Designing a minibinder against Asp f 15

The target is the allergen Asp f 15, from Eurotiales.

Target sequence: MKLNPLHTTSSLLALLLSFSPSATTLAAAAAAAGNTTATTLATFDTAYDDASLSLSTVTCSNGENGLVTKGYNTIGDLPTKNVGGSLTIKGWNDPNCGACYSLSYKNETVYVLAIDVAISQFNVAQKVLDQLTHGHAQEFGSVEVEYEKVDGEKCGL

Starting binder sequence: DEIEEALKILKEKYGDKAENVYEKYKDKISEEAAKAVLVLVAELVEQGKTPEEIMTAANLVRALFIKEDKVRYFVKDINEIVNQ

Folding the sequences together gives this model.
Amino acid sequence: MKLNPLHTTSSLLALLLSFSPSATTLAAAAAAAGNTTATTLATFDTAYDDASLSLSTVTCSNGENGLVTKGYNTIGDLPTKNVGGSLTIKGWNDPNCGACYSLSYKNETVYVLAIDVAISQFNVAQKVLDQLTHGHAQEFGSVEVEYEKVDGEKCGL
Amino acid sequence: DEIEEALKILKEKYGDKAENVYEKYKDKISEEAAKAVLVLVAELVEQGKTPEEIMTAANLVRALFIKEDKVRYFVKDINEIVNQ
């Protein structure tokens, strides 16, 4: 193999390692606060608005905790269409696959089913960000949300 | 060419499958995205990483390319090869 590990592979691996320690540090700070609702950015990805999107394309695909394993094949098969990637999912088959989160922005709250990885944020269907922003997802691109893991019944599980 | 070298490594383990997936997507995704996925996967294969570890890394690279919606399908097809 004649890859340039210093230029290509080292940069990607360093990015992955940097996010891992940083995410752990932020999680530790949030845990120390106890009942304090955490905040992060929420962006959107219109691929999640496609009900025909195969769940085999997302991180929470197969494996014991995957959504395909639980009998869902497309986003349209899920009990909610308010879906996205979550910073709480560290990789394939993460225990947080299929977890439900409340996302709040300026007194709007949407319950999001976590189906995918997102490095340091939520990355949700545009419809979710439009609900939070009263139709301004495209204009804002991202907003800061408060989030909390909640009972799966809130996402229709 | 880093992509060509990555595909040669993946061919030793998976046959032509990775090259066929690359050919399917090369005109639909940026060269940067294709390189990031294939080079990383090839490197992890050479290190003897598990399919779970490889798929986790590939999905993180996909998340870095949020604005290229076809990268999701490219990564999905690569992960199907890795998880066989």

All structures and binding effects here come from computation, and none has been measured.

Let's talk about R62->G, in the binder's fourth helix. The starting design, our baseline, cannot be placed reliably on the target, so R62 has no known partner. The mutation is predicted to hurt binding. The placement remains uncertain, but glycine gives up a positive charge and tends to destabilize helices, and either could matter. We keep R62.

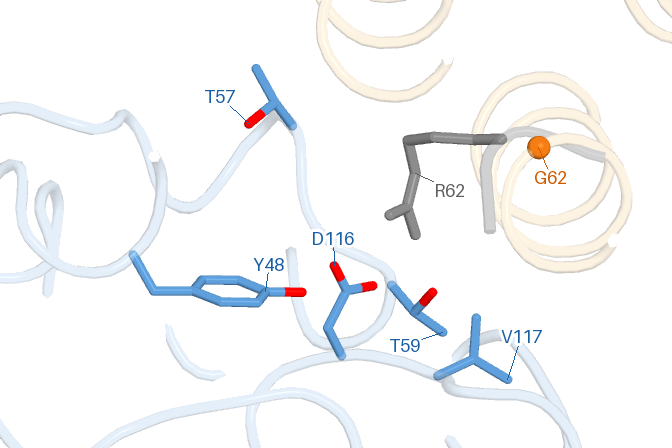
R62->G near target Y48, T57, T59, D116 and V117, with the old side chain in gray, the new in orange and target residues in blue. Here and below, any dashes link polar atoms that lie close in one sampled model; the text goes by what most predictions agree on, which may be fewer bonds.

The next round tries K76->R in the binder's fifth helix, where the lysine has no contacts we can trust. The predicted effect on binding is neutral. Arginine preserves the charge and leaves the pose just as unsettled, so the baseline stays.

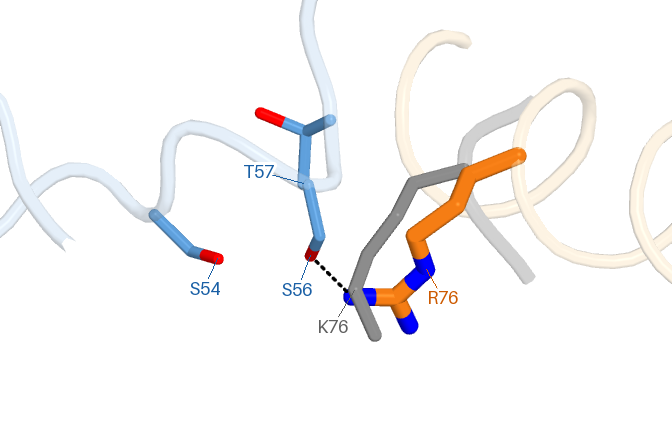
K76->R with target S54, S56 and T57.

E43->L replaces an acid in the binder's third helix, also without an established partner. Versus the baseline, it is expected to bind about equally well. A hydrophobic side chain here brings no clearer docking arrangement, and it is not retained.

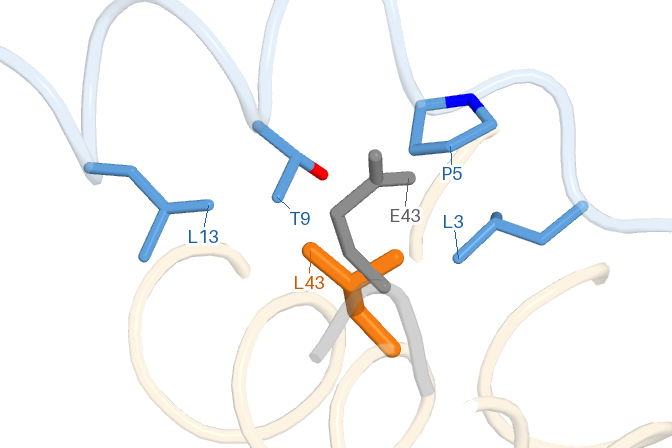
E43->L with target L3, P5, T9 and L13.

A42->D + R62->G + E80->Q changes the binder's third, fourth and fifth helices, at positions whose contacts are unknown. Predicted affinity decreases relative to the baseline. There is still no dependable pose. R62->G was unfavorable alone and may account for the loss, but we cannot judge its companions. The set is dropped.

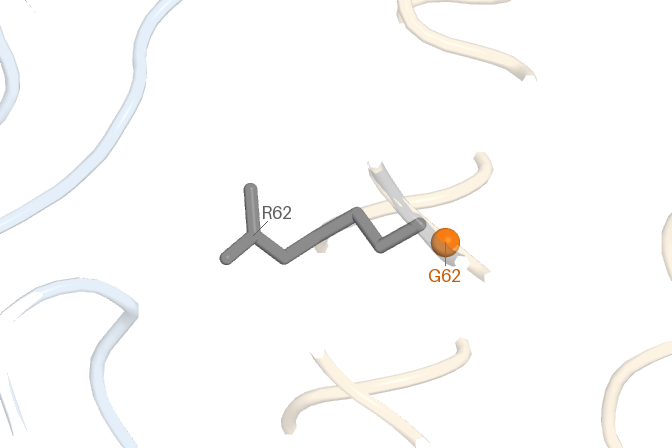
R62->G, with the old binder laid onto the new pose and no target residue close enough to draw.

E2->L + I66->L + R72->E alters the binder's first helix, a loop and the fifth helix, none yet assigned a target contact. In a word, the prediction is worse. The complex remains ill defined. Reversing the charge at position 72 is a drastic change, but it is not tested separately, and we discard all three.

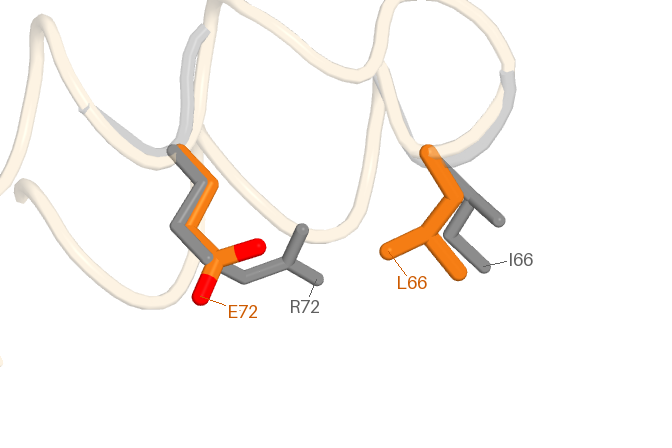
R72->E + I66->L, with the old binder laid onto the new pose and no target residue within drawing range.

E2->K + A42->V + E80->M removes two binder acids and puts a branched side chain into the third helix. What the original residues touch is again unknown. In terms of predicted binding, this variant is inferior to the baseline. No trustworthy interface emerges to explain why, and it is set aside.

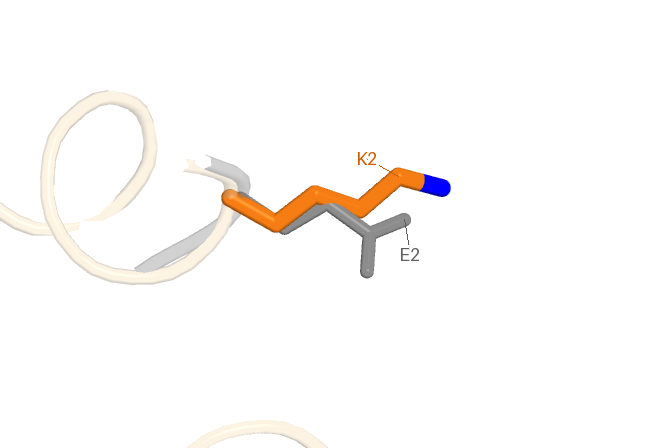
E2->K, with the old binder laid onto the new pose and no target residue near enough to show.

Let's turn to E5->W + R72->I + Y73->W, which adds hydrophobic bulk to the binder's first and fifth helices at positions with no defined partners. It is predicted to hurt binding. The pose stays uncertain, suggesting that extra greasy surface does not by itself create a binding site. The baseline is unchanged.

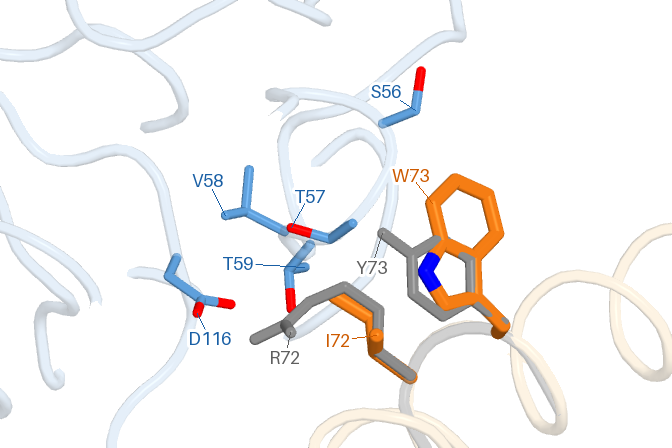
R72->I + Y73->W with target S56, T57, V58, T59 and D116, the old binder laid onto the new pose.

T56->Y exchanges a small polar residue in the binder's fourth helix, its contacts unresolved, for a large aromatic one. The computed effect on binding is detrimental. The ring may be too large for this position, though we have no reliable pose in which to check. T56 stays.

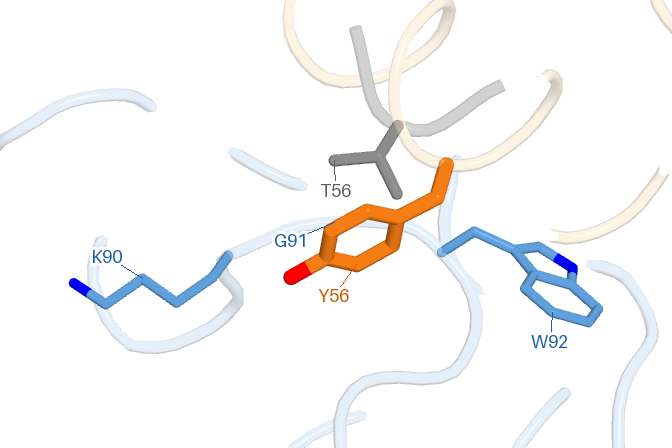
T56->Y with target K90, G91 and W92.

E23->K + L60->Y + R62->A makes one mutation in the binder's second helix and two in its fourth, again with no contacts to go on. Against the baseline, it is predicted to bind worse. Docking remains ambiguous. Every variant so far that removes the charge at position 62 has lost ground, which is suggestive, although the other mutations could contribute here. None is kept.

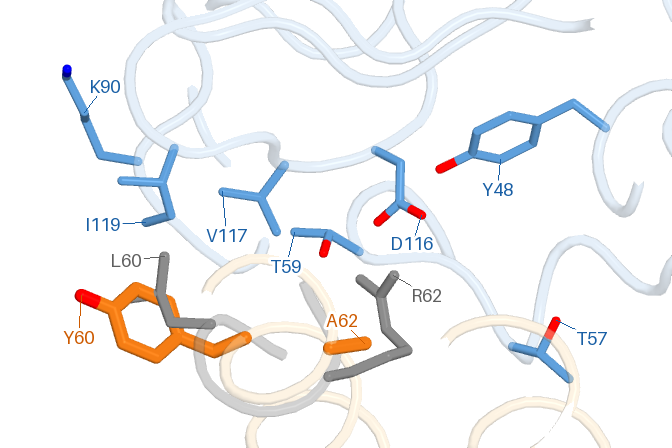
L60->Y + R62->A with target Y48, T57, T59, K90, D116, V117 and I119.

Q47->E turns an amide into an acid in the binder's third helix, where the glutamine has no identifiable partner. Predicted affinity increases over the baseline. The binder now has a pose from which contacts can be read, yet E47 itself makes no lasting contact with the target. The contacts therefore do not explain the gain, which may be an indirect effect of charge or helix stability. This design becomes the baseline.

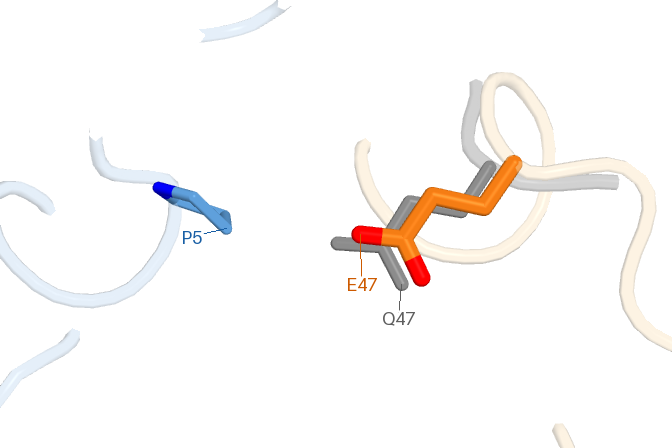
Q47->E with target P5.

K76->R is now tried on this background, where the binder's K76 rests against target S56 and T57. Summed up in a word, the computed result is worse. With arginine, the pose becomes unreliable again. The same mutation was neutral earlier, perhaps because there was no settled interface to disturb, whereas now its broad guanidinium group may fit less easily than lysine. We retain K76.

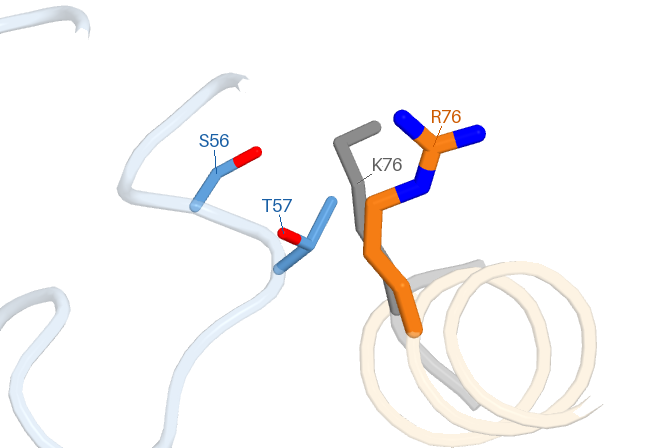
K76->R beside target S56 and T57.

R62->K changes a binder residue that forms a hydrogen bond to target T59 and a salt bridge with target D116. For binding the target, the model makes this variant far superior to the baseline. Lysine keeps the salt bridge but loses the hydrogen bond, and the binder's K76 slips off target T57. Those losses cannot explain so large a gain. One inference, consistent with the glycine and alanine variants, is that the position needs a positive charge and lysine delivers it in a shape that fits better. K62 joins E47 in the baseline.

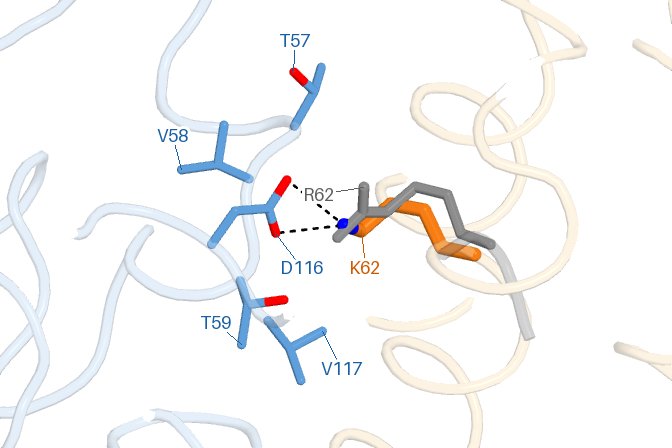
R62->K with target T57, V58, T59, D116 and V117.

Let's consider E47->Q + N59->F + I66->T. In the binder, E47 has no persistent target contact, N59 lies against target T59 and hydrogen-bonds to it, and the loop residue I66 grazes target D45, Y48 and N123. The combination is predicted to leave binding essentially unchanged.

The pose shifts, and F59 trades the hydrogen bond for packing across target V58, T59 and W92. Q47 stays out of contact, while T66 only brushes target D45 and N123. Elsewhere, binder L60 meets target I119, binder K62 hydrogen-bonds to the backbone of target T57, and binder K76 returns to that threonine. Better packing may be offset by undoing the earlier gain at position 47, but we cannot separate the effects. The baseline stands.

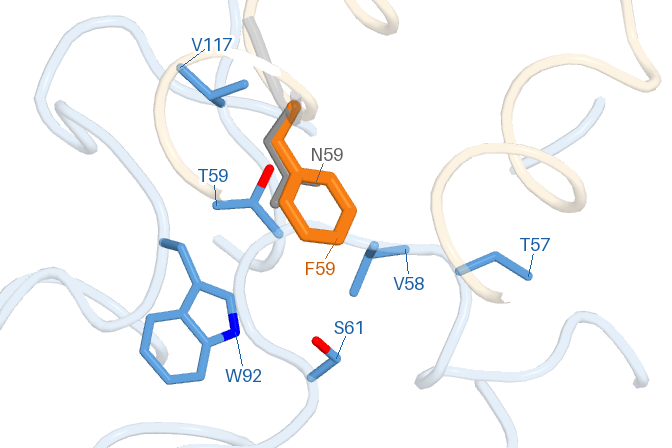
N59->F with target T57, V58, T59, S61, W92 and V117, the old binder laid onto the new pose.

A63->M lengthens a side chain in the binder's fourth helix that sits against target V117 and I119. The predicted effect on binding is strongly detrimental. The pose moves, and methionine makes only glancing contact with target Y48, D116, V117 and N123. Binder L60 gains packing on target V117, but binder N59 loses its hydrogen bond to target T59. The flexible methionine probably displaces a snug contact without finding a good seat of its own. It is not carried forward.

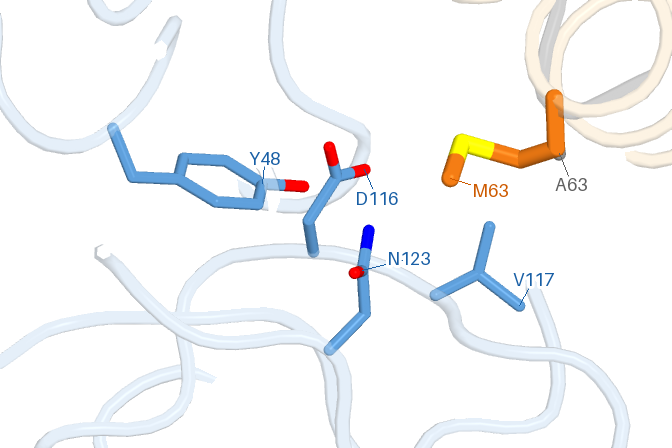
A63->M with target Y48, D116, V117 and N123, the old binder laid onto the new pose.

P51->K + N59->F + A63->W places three mutations along the binder's fourth helix. P51 makes no regular target contact, N59 packs and hydrogen-bonds with target T59, and A63 sits on target V117 and I119. Versus the baseline, this design is predicted to bind better.

In the shifted pose, W63 spreads over target A118, I119, Q121 and N123, F59 covers target V58, T59 and W92, and K51 just reaches target W92. Binder L60 takes up packing on target I119 as binder L64 leaves it. Binder K62 gains a hydrogen bond to the backbone of target T57, and binder K76 packs on that residue again.

Since tryptophan is larger than methionine, size alone is unlikely to explain the previous round. A flat, rigid ring may find a surface that methionine cannot use, perhaps helped by F59. No mutation earns the credit alone: F59 also appeared in a neutral combination, and the other two are never isolated. All three enter the baseline.

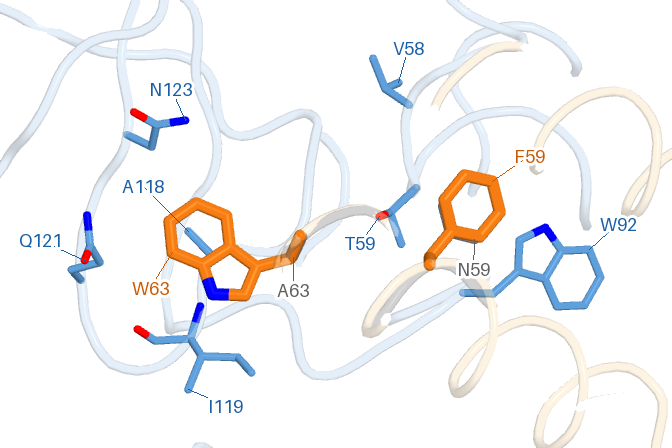
N59->F + A63->W with target V58, T59, W92, A118, I119, Q121 and N123, the old binder laid onto the new pose.

E5->L changes a residue in the binder's first helix that has no consistent contact with the target. Predicted affinity is maintained at about the baseline level. Leucine finds no stable partner either, as we might expect away from the interface, and E5 stays.

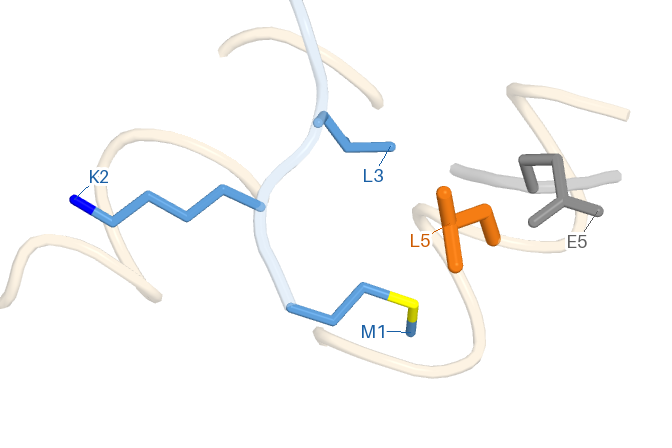
E5->L with target M1, K2 and L3.

The best design overall therefore carries Q47->E + P51->K + N59->F + R62->K + A63->W. It is predicted to bind far better than the start, and its interface is modelled with confidence.

Final binder sequence: DEIEEALKILKEKYGDKAENVYEKYKDKISEEAAKAVLVLVAELVEEGKTKEEIMTAAFLVKWLFIKEDKVRYFVKDINEIVNQ

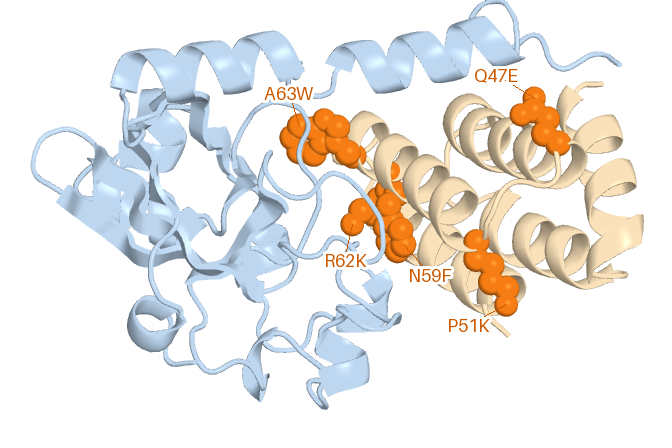
The whole final complex, with the target in pale blue, the binder in pale orange and side chains that differ from the start as orange spheres.

For this target, the predictions favor a hydrophobic face on the binder's fourth helix. An aromatic F59 covers target V58, T59 and W92, an aliphatic L60 meets target V117 and I119, and a broad W63 spans target A118, I119, Q121 and N123. The two aromatics are supported as part of a set that includes K51. Nearby, binder E52 and M55 pack against target W92, with E52 also hydrogen-bonding to target N93. The binder's small T56 lies on target G91 and hydrogen-bonds to the backbone of target W92.

The clearest charge preference is for lysine at binder position 62, pairing with target D116 and reaching the backbone of target T57. The fifth helix supplies a largely polar second edge. Binder R72 forms a salt bridge with target D45 and joins binder Y73 and K76 around target T57, with K76 also on target S56. Binder N79 hydrogen-bonds to target S61 and N62, and binder N83 rests on target W92. Outside the interface, glutamate is favored at binder position 47.

The predictions argue against glycine at binder position 62, methionine at 63, arginine at 76 and, on the weaker evidence of an unsettled pose, tyrosine at 56. Leucine at 5 or 43 offers no computed advantage. They favor hydrophobic side chains where the target has a matching surface, and they distinguish sharply between lysine and arginine despite the shared charge.